# Fitting a minibinder to a bacterial cytoplasmic protein

A phenylalanine sits on one strand of our target, a bacterial cytoplasmic protein, in a site built from strands and loops. Facing it is a 93-residue helical minibinder, which we mutate and compare each time with the running best. All structures and outcomes here come from computational prediction, and none is measured.

The target: MKSTYLPYSGREGEIKNKVLFERCVTGTLCRWHEYGNKDYHAKYVGEIENGKPYGQGKLTFPNGNKYEGEWKDGKYDGQGTITFSNGDKLVGEYKDGKPWNVKGYDKNENITNKVVNGKKIKN

The starting binder: QELVEVEDMTLDQMEEFAKNLIKYLLDMIRGGEGFDAQELLRYFNIAYIALRMLKKMKEDPEAAKKLIKKVKKDIRILLAFESGEDPDIDDDQ

Modelled complex:
């Protein structure tokens, strides 16, 4: 029987979050840097591989938008949630930065749209 | 009017253009089909930063100069890393 209480819990405050900043000239011309300014650049906190987001992590933009979830090679990929600054959300599966199987919610948690296999479904 | 070139626009016109761009991008994301959400969130931030720069230029021109200088520096660094191209390549096109 393995104790899940002490060794792992006692060291949670010592786990060092890895930080990157996304610096973009356009929506497609971007680089990941360990240096940046949260007032101008999106700030990533999470797992990193080869200098890029990979695994679990959260990217927060200066405008208040954020993506939290799974990453692959610097892209939204897997289960995740975009939260917009107005409170709207886009929750579900992403592939290569794109919504794949997701539901959109307004700030009152009413479903506003769905994407299934990359295609919007009209209600 | 919203298609007027940026260099000819007043600060107020640039602000309204950026606000309209943000609204348009929100509508595209909510449309769902075929969009790159990561790309669009980056464009949201670019528009947001542009609005903040415009507002600072009206209120505190010296602070705006510092911000613009930082952005220009980031652009040069990004171009050097992203493509491997020297910023001096074919600058006389």
């Amino acid at each position: 029987m393995k104790s899940t209480y002490l060794p792992y819990s006692g060291r949670e405050g010592e786990i060092k979050n890895k930080v990157l900043f996304e610096r973009c000239v356009t929506g497609t011309l971007c680089r990941w840097h360990e240096y940046g300014n949260k007032d101008y650049h999106a700030k990533y906190v999470g797992e990193i591989e080869n200098g890029k987001p990979y695994g679990q992590g959260k990217l927060t933009f200066p405008n208040g938008n954020k993506y939290e979830g799974e990453w692959k090679d610097g892209k939204y990929d897997g289960q995740g949630t975009i939260t917009f600054s107005n409170g709207d959300k886009l929750v579900g599966e992403y592939k290569d930065g794109k919504p794949w199987n997701v539901k959109g919610y307004d700030k009152n948690e009413n479903i506003t749209n769905k994407v299934v296999n990359g295609k919007k479904i009209k209600n | 009017q919203e298609l007027v070139e940026v260099e000819d626009m007043t600060l107020d016109q640039m602000e309204e253009f950026a606000k309209n761009l943000i609204k348009y991008l929100l509508d595209m994301i909510r449309g769902g089909e075929g969009f790159d959400a990561q790309e669009l969130l980056r464009y949201f931030n670019i528009a947001y930063i542009a609005l903040r720069m415009l507002k600072k230029m009206k209120e505190d021109p010296e602070a705006a100069k510092k911000l613009i200088k930082k952005v220009k520096k980031d652009i040069r660094i990004l171009l050097a890393f992203e493509s491997g191209e020297d910023p001096d390549i074919d600058d006389d096109q």

## 1. L78M

Binder Leu78, in helix 3, rests against target Cys24, Val25, Leu29 and Arg31. Which is predicted to bind more tightly, the L78M variant or the starting design? Neither, so the starting design stays. Methionine trades target Cys24 for Cys30 and keeps the rest, apparently filling the same hydrophobic role.

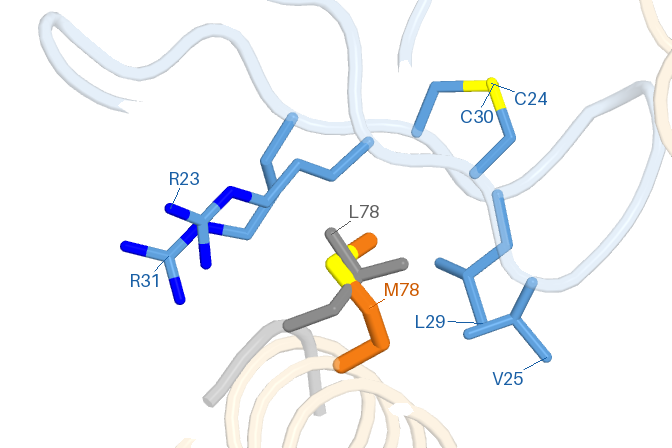
L78M near target Val25, Leu29 and Arg31, with the old side chain gray, the new one orange and target residues blue. Throughout, dashed lines are the polar contacts of just the one model drawn; the text follows the consensus of the predictions, so the two can differ.

## 2. R30N and F81W

Binder Arg30, in helix 1, forms a salt bridge with target Asp88, while Phe81, in helix 3, meets target Arg31. Is R30N with F81W predicted to harm binding? No, the pair looks neutral and is set aside. Asparagine swaps the bridge for a backbone hydrogen bond with target Lys120, and tryptophan adds target His33. A loss and a gain may cancel.

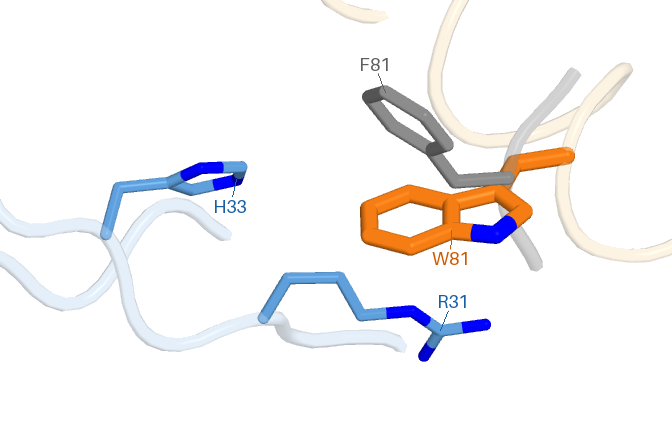
F81W beside target Arg31 and His33, with the old binder laid onto the new pose.

## 3. G31N and F35E

Binder Gly31, in helix 1, grazes target Lys120, and loop residue Phe35 lies against target Pro99. Is G31N with F35E expected to raise or lower affinity? To raise it, making this the running best. The new residues make only light contacts, but binder Glu33 gains a salt bridge to target Lys120, and binder Leu26 and Arg30 reach target Phe84 as Leu41 leaves it. That resettling may explain the gain, though neither mutation can be credited alone.

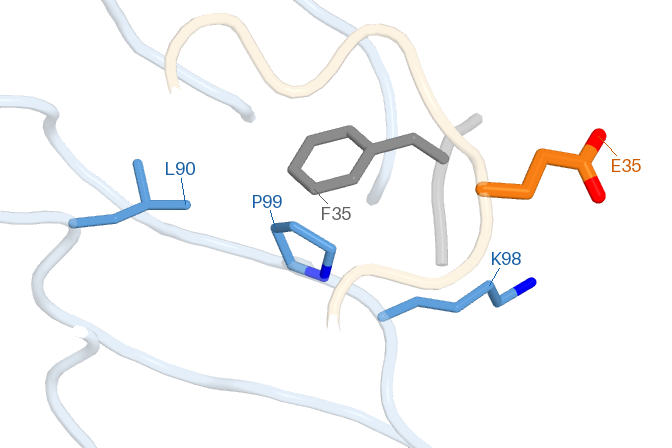
F35E with target Leu90, Lys98 and Pro99.

## 4. R42L and N45L

In binder helix 2, Arg42 pairs with target Glu22 and lies along Cys24 and Cys30. Binder Asn45 hydrogen-bonds to the backbone of target Tyr40 and touches Phe61 and Pro62. Does R42L with N45L improve or worsen predicted binding? It worsens it greatly, and no reliable pose emerges. Leucine can supply neither polar interaction, which is a plausible cause.

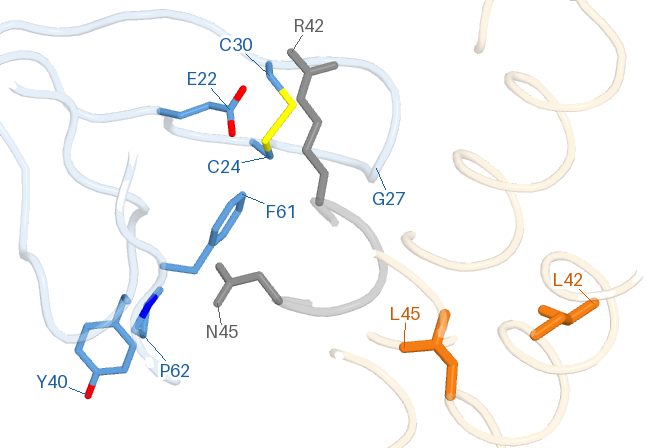
R42L and N45L near target Glu22, Tyr40 and Phe61, with the variant laid onto the earlier design's pose.

## 5. F44P and Y48T

Also in binder helix 2, Phe44 touches target Asn63, and Tyr48 covers target Pro62 and Asn63. Does the F44P, Y48T variant or the running best bind more tightly in the prediction? The running best, by far. The variant cannot be placed with confidence. Both rings are gone, and proline probably disrupts the helix too.

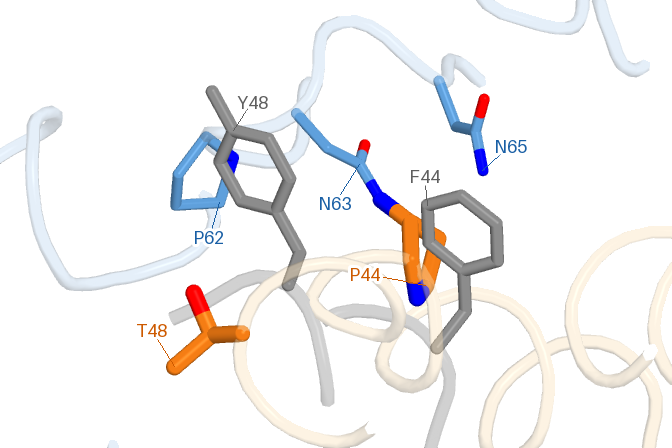
F44P and Y48T with target Pro62, Asn63 and Asn65.

## 6. R42Y and I49E

Binder Arg42 holds its bridge to target Glu22, and Ile49, further along helix 2, contacts target Tyr40 and Pro62. Is R42Y with I49E deleterious to predicted binding? Yes. Tyrosine touches target Cys24 and Thr26 but forms no bridge, and glutamate only skims target Tyr40. Either the lost charge pair or the lost hydrophobic contact could be responsible.

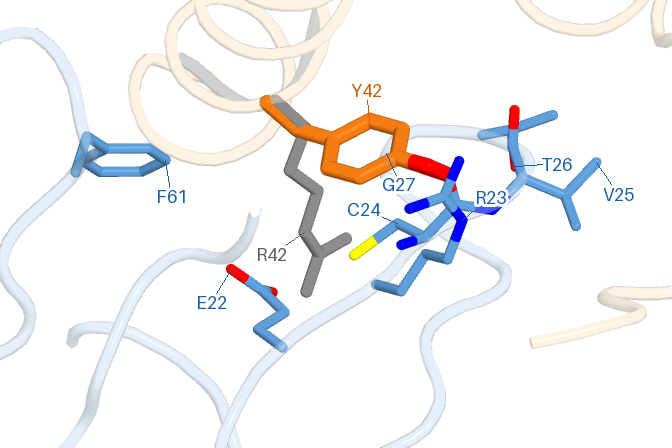
R42Y among target Glu22, Cys24 and Thr26.

## 7. Y43W

Binder Tyr43, in helix 2, sits against target loop residue Gly27. Should we expect Y43W to enhance or reduce affinity? Neither, so tyrosine stays. Tryptophan also reaches target Thr26, but this loop seems to accommodate either ring without rewarding the larger one.

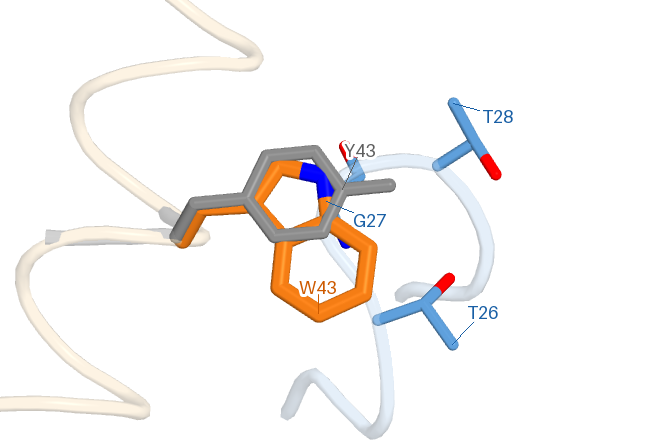
Y43W beside target Thr26, Gly27 and Thr28.

## 8. R30H and L41Y

Binder Arg30 now engages target Phe84, Asp88 and Asn113. Binder Leu41, in helix 2, nestles among target Phe61, Asn65, Tyr76 and Ile82. Is R30H with L41Y predicted to help or hurt binding? It hurts. Histidine hydrogen-bonds to target Asp88 in place of the salt bridge, and tyrosine trades target Tyr76 for Phe84. A weaker charge interaction or a poorer pocket fit could account for it.

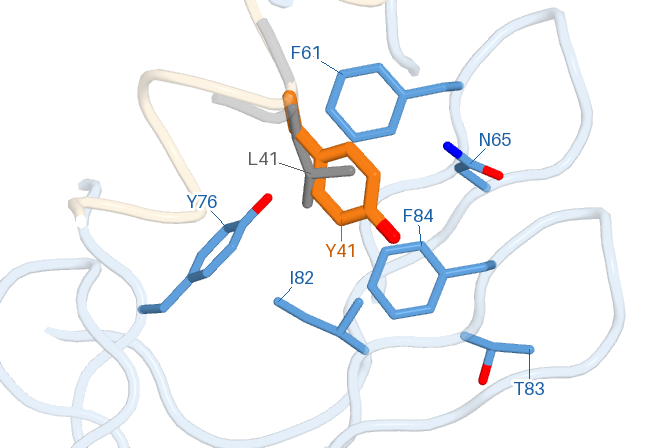
L41Y among target Phe61, Tyr76, Ile82 and Phe84.

## 9. R30N

Here R30N comes alone, replacing the binder arginine that touches target Phe84, Asp88 and Asn113. Which has the tighter predicted binding, this variant or the running best? The running best. Asparagine makes only a backbone hydrogen bond with target Lys120, and binder Glu33 loses its bridge to that lysine. Arginine's reach and charge probably matter here. The neutral result in variant 2 involved F81W and an earlier design, where arginine made fewer contacts.

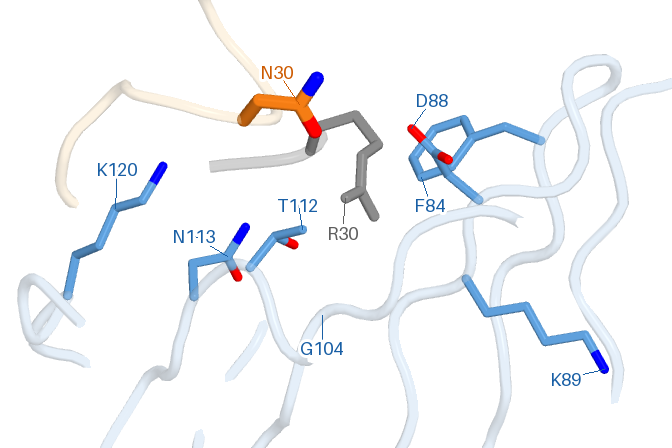
R30N with target Phe84, Asp88, Asn113 and Lys120.

## 10. Y48V

Binder Tyr48 lies over target Pro62 and Asn63. Is Y48V predicted to be detrimental? Yes. Valine loses the proline and scarcely reaches the asparagine, and new contacts elsewhere do not compensate. Aromatic rings stack well on proline, so a short side chain probably leaves this loop uncovered, as threonine may have in variant 5.

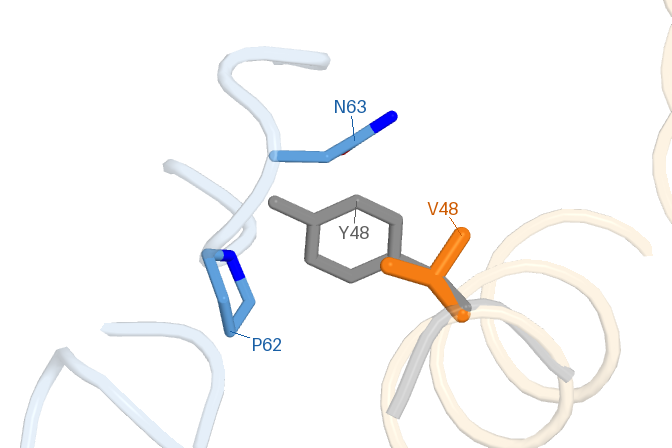
Y48V beside target Pro62 and Asn63.

## 11. E35M and E39D

Binder Glu35 brushes target Lys98 and Pro99, and Glu39, in helix 2, leans on target Thr28. Is E35M with E39D expected to strengthen or weaken binding? To weaken it sharply. Methionine finds no lasting contact, and the shorter aspartate only grazes target Gly27 and Thr28. The contacts gained in variant 3 also disappear, suggesting that the binder has slipped from that arrangement.

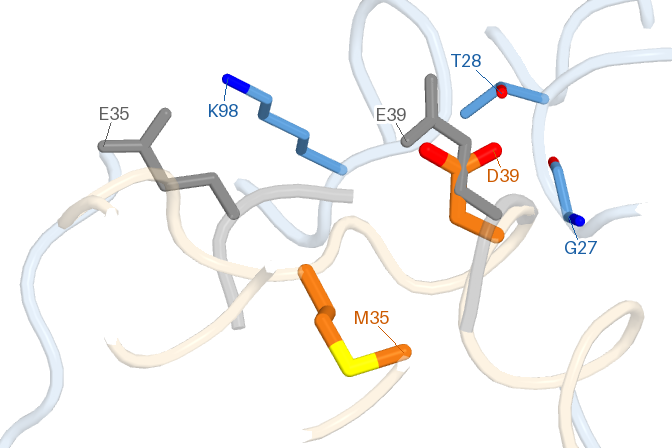
E39D and E35M with target Gly27, Thr28 and Lys98.

## 12. L41Y and I49F

Binder Leu41 occupies the pocket by target Phe61, and Ile49 meets target Tyr40 and Pro62. Does L41Y with I49F make predicted binding better or worse? Much worse. Tyrosine keeps all of leucine's partners, while phenylalanine loses target Pro62. The contacts do not explain so large a drop, though crowding by the rings is possible.

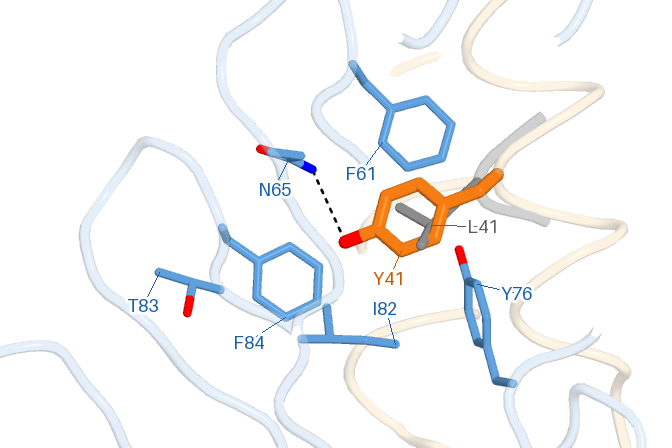
L41Y among target Phe61, Asn65, Tyr76 and Ile82.

## 13. E33R and L41P

Binder loop residue Glu33 pairs with target Lys120, and Leu41 fills its pocket. Between the E33R, L41P variant and the running best, which is modelled to bind more tightly? The running best, by a wide margin. Arginine puts a positive charge near the lysine and hardly contacts it. Proline retains only target Phe61 and likely strains helix 2.

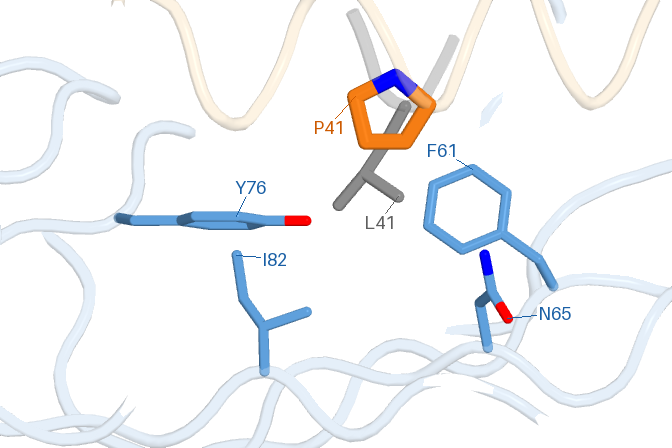
L41P with target Phe61, Asn65, Tyr76 and Ile82.

## 14. G32F and Q38D

Binder loop residue Gly32 skims target Val115. Binder Gln38, in helix 2, hydrogen-bonds to the backbones of target Gly74, Tyr76 and Gly97. Is G32F with Q38D predicted to damage binding? Yes, severely. Phenylalanine reaches target Pro99 and aspartate bridges to target Lys75, but those hydrogen bonds vanish. New charge pairing apparently cannot replace them, although losing a flexible glycine may also contribute.

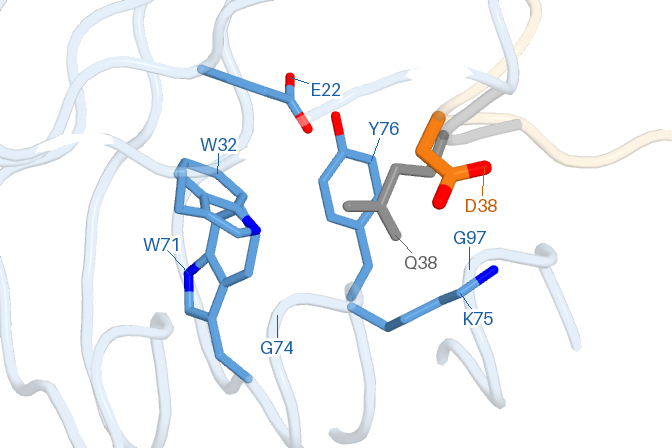
Q38D near target Gly74, Lys75, Tyr76 and Gly97.

## 15. I29E and R52N

Binder Ile29, in helix 1, touches target Phe84, and Arg52, in helix 2, hydrogen-bonds to the backbone of target Asp39. Is I29E with R52N expected to increase or decrease affinity? To decrease it. Glutamate keeps the contact with Phe84 but sits close to target Asp88, where repulsion is likely. Asparagine, probably too short, has no steady partner.

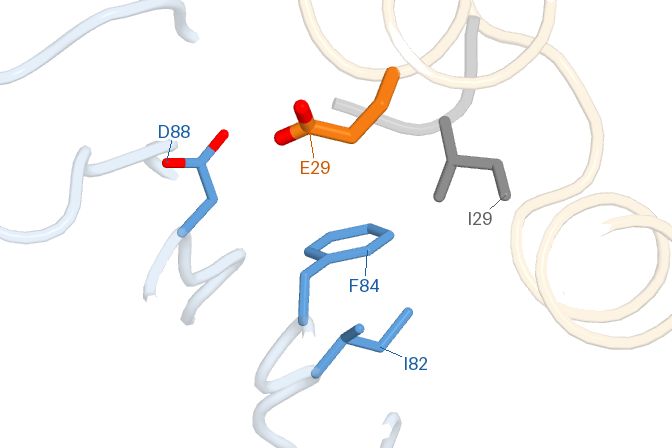
I29E with target Ile82, Phe84 and Asp88.

## 16. D36S and A37S

Binder loop residue Asp36 lightly touches target Lys75, Asp96, Gly97 and Lys98. Binder Ala37, starting helix 2, shares a backbone hydrogen bond with target Gly97 and contacts Pro99. Does D36S with A37S improve or worsen predicted binding? It improves it, and both join the running best. Binder Ser36 adds a hydrogen bond to the Gly97 backbone, while Ser37 keeps the existing one but leaves Pro99. The extra bond may explain the pair's gain.

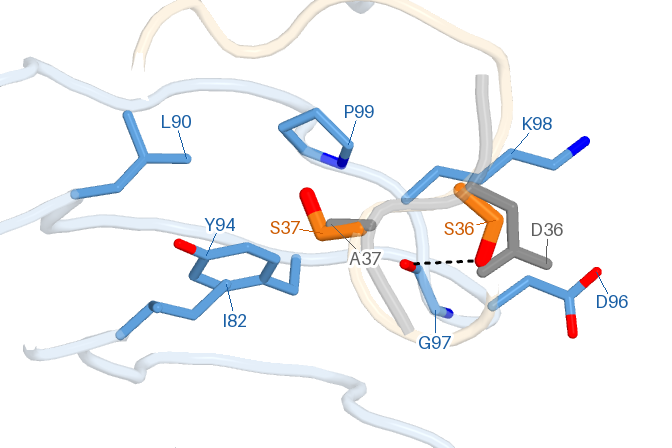
D36S and A37S around target Gly97, Lys98 and Pro99.

## 17. I46K

Binder Ile46, in helix 2, rests on target Thr26. Which is predicted to bind more tightly, the I46K variant or the running best? The variant, so lysine is kept. It hydrogen-bonds to the backbone of target Val25, probably reaching a carbonyl that isoleucine cannot satisfy.

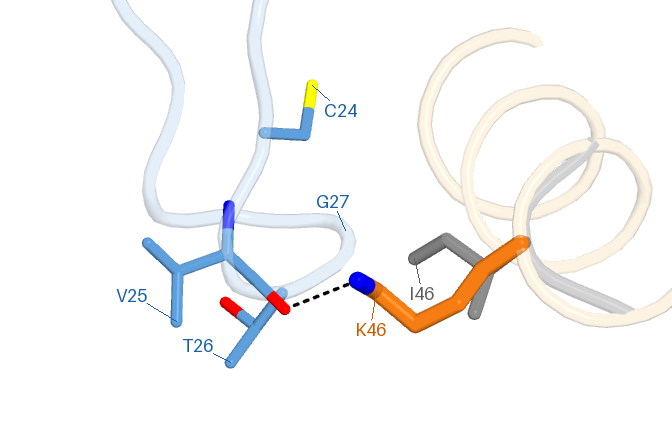
I46K beside target Cys24, Val25, Thr26 and Gly27.

## What this target wants

The overall best carries G31N, F35E, D36S, A37S and I46K. It has a confidently modelled interface and is predicted to bind far better than the starting design.

The final binder: QELVEVEDMTLDQMEEFAKNLIKYLLDMIRNGEGESSQELLRYFNKAYIALRMLKKMKEDPEAAKKLIKKVKKDIRILLAFESGEDPDIDDDQ

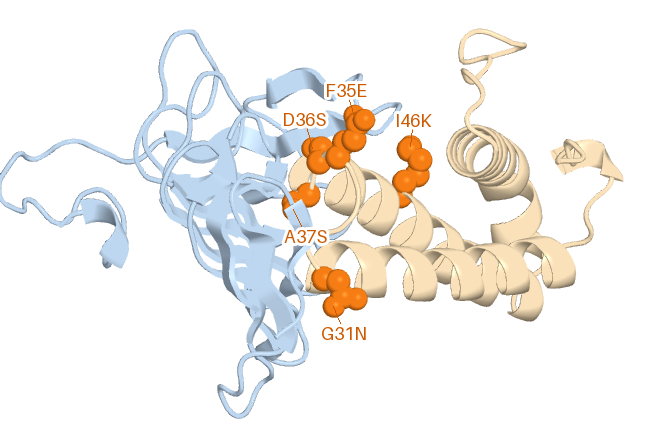
The final complex, with the target pale blue, the binder pale orange and side chains that differ from the start as orange spheres.

The predictions favor an interface centered on binder helix 2, with hydrogen bonds to the target's backbone from Ser36, Ser37, Gln38, Asn45, Lys46 and Arg52. They favor complementary charges too: binder Arg42 for target Glu22, Arg30 for target Asp88, and Glu33 for target Lys120.

For nonpolar contacts, they favor binder Leu41 in the pocket by target Phe61, Ile29 on target Phe84, Ile49 by target Tyr40, and an aromatic ring at binder position 48 over target Pro62. Extra bulk at binder positions 43 and 81, or methionine at 78, brings no evident benefit.

They argue against prolines in helix 2, larger rings at binder positions 41 and 49, like charges facing each other, and shortening binder Arg30, Gln38, Glu39 or Tyr48. Only the preferences at binder positions 30, 46 and 48 rest on single mutations, so the others are less certain.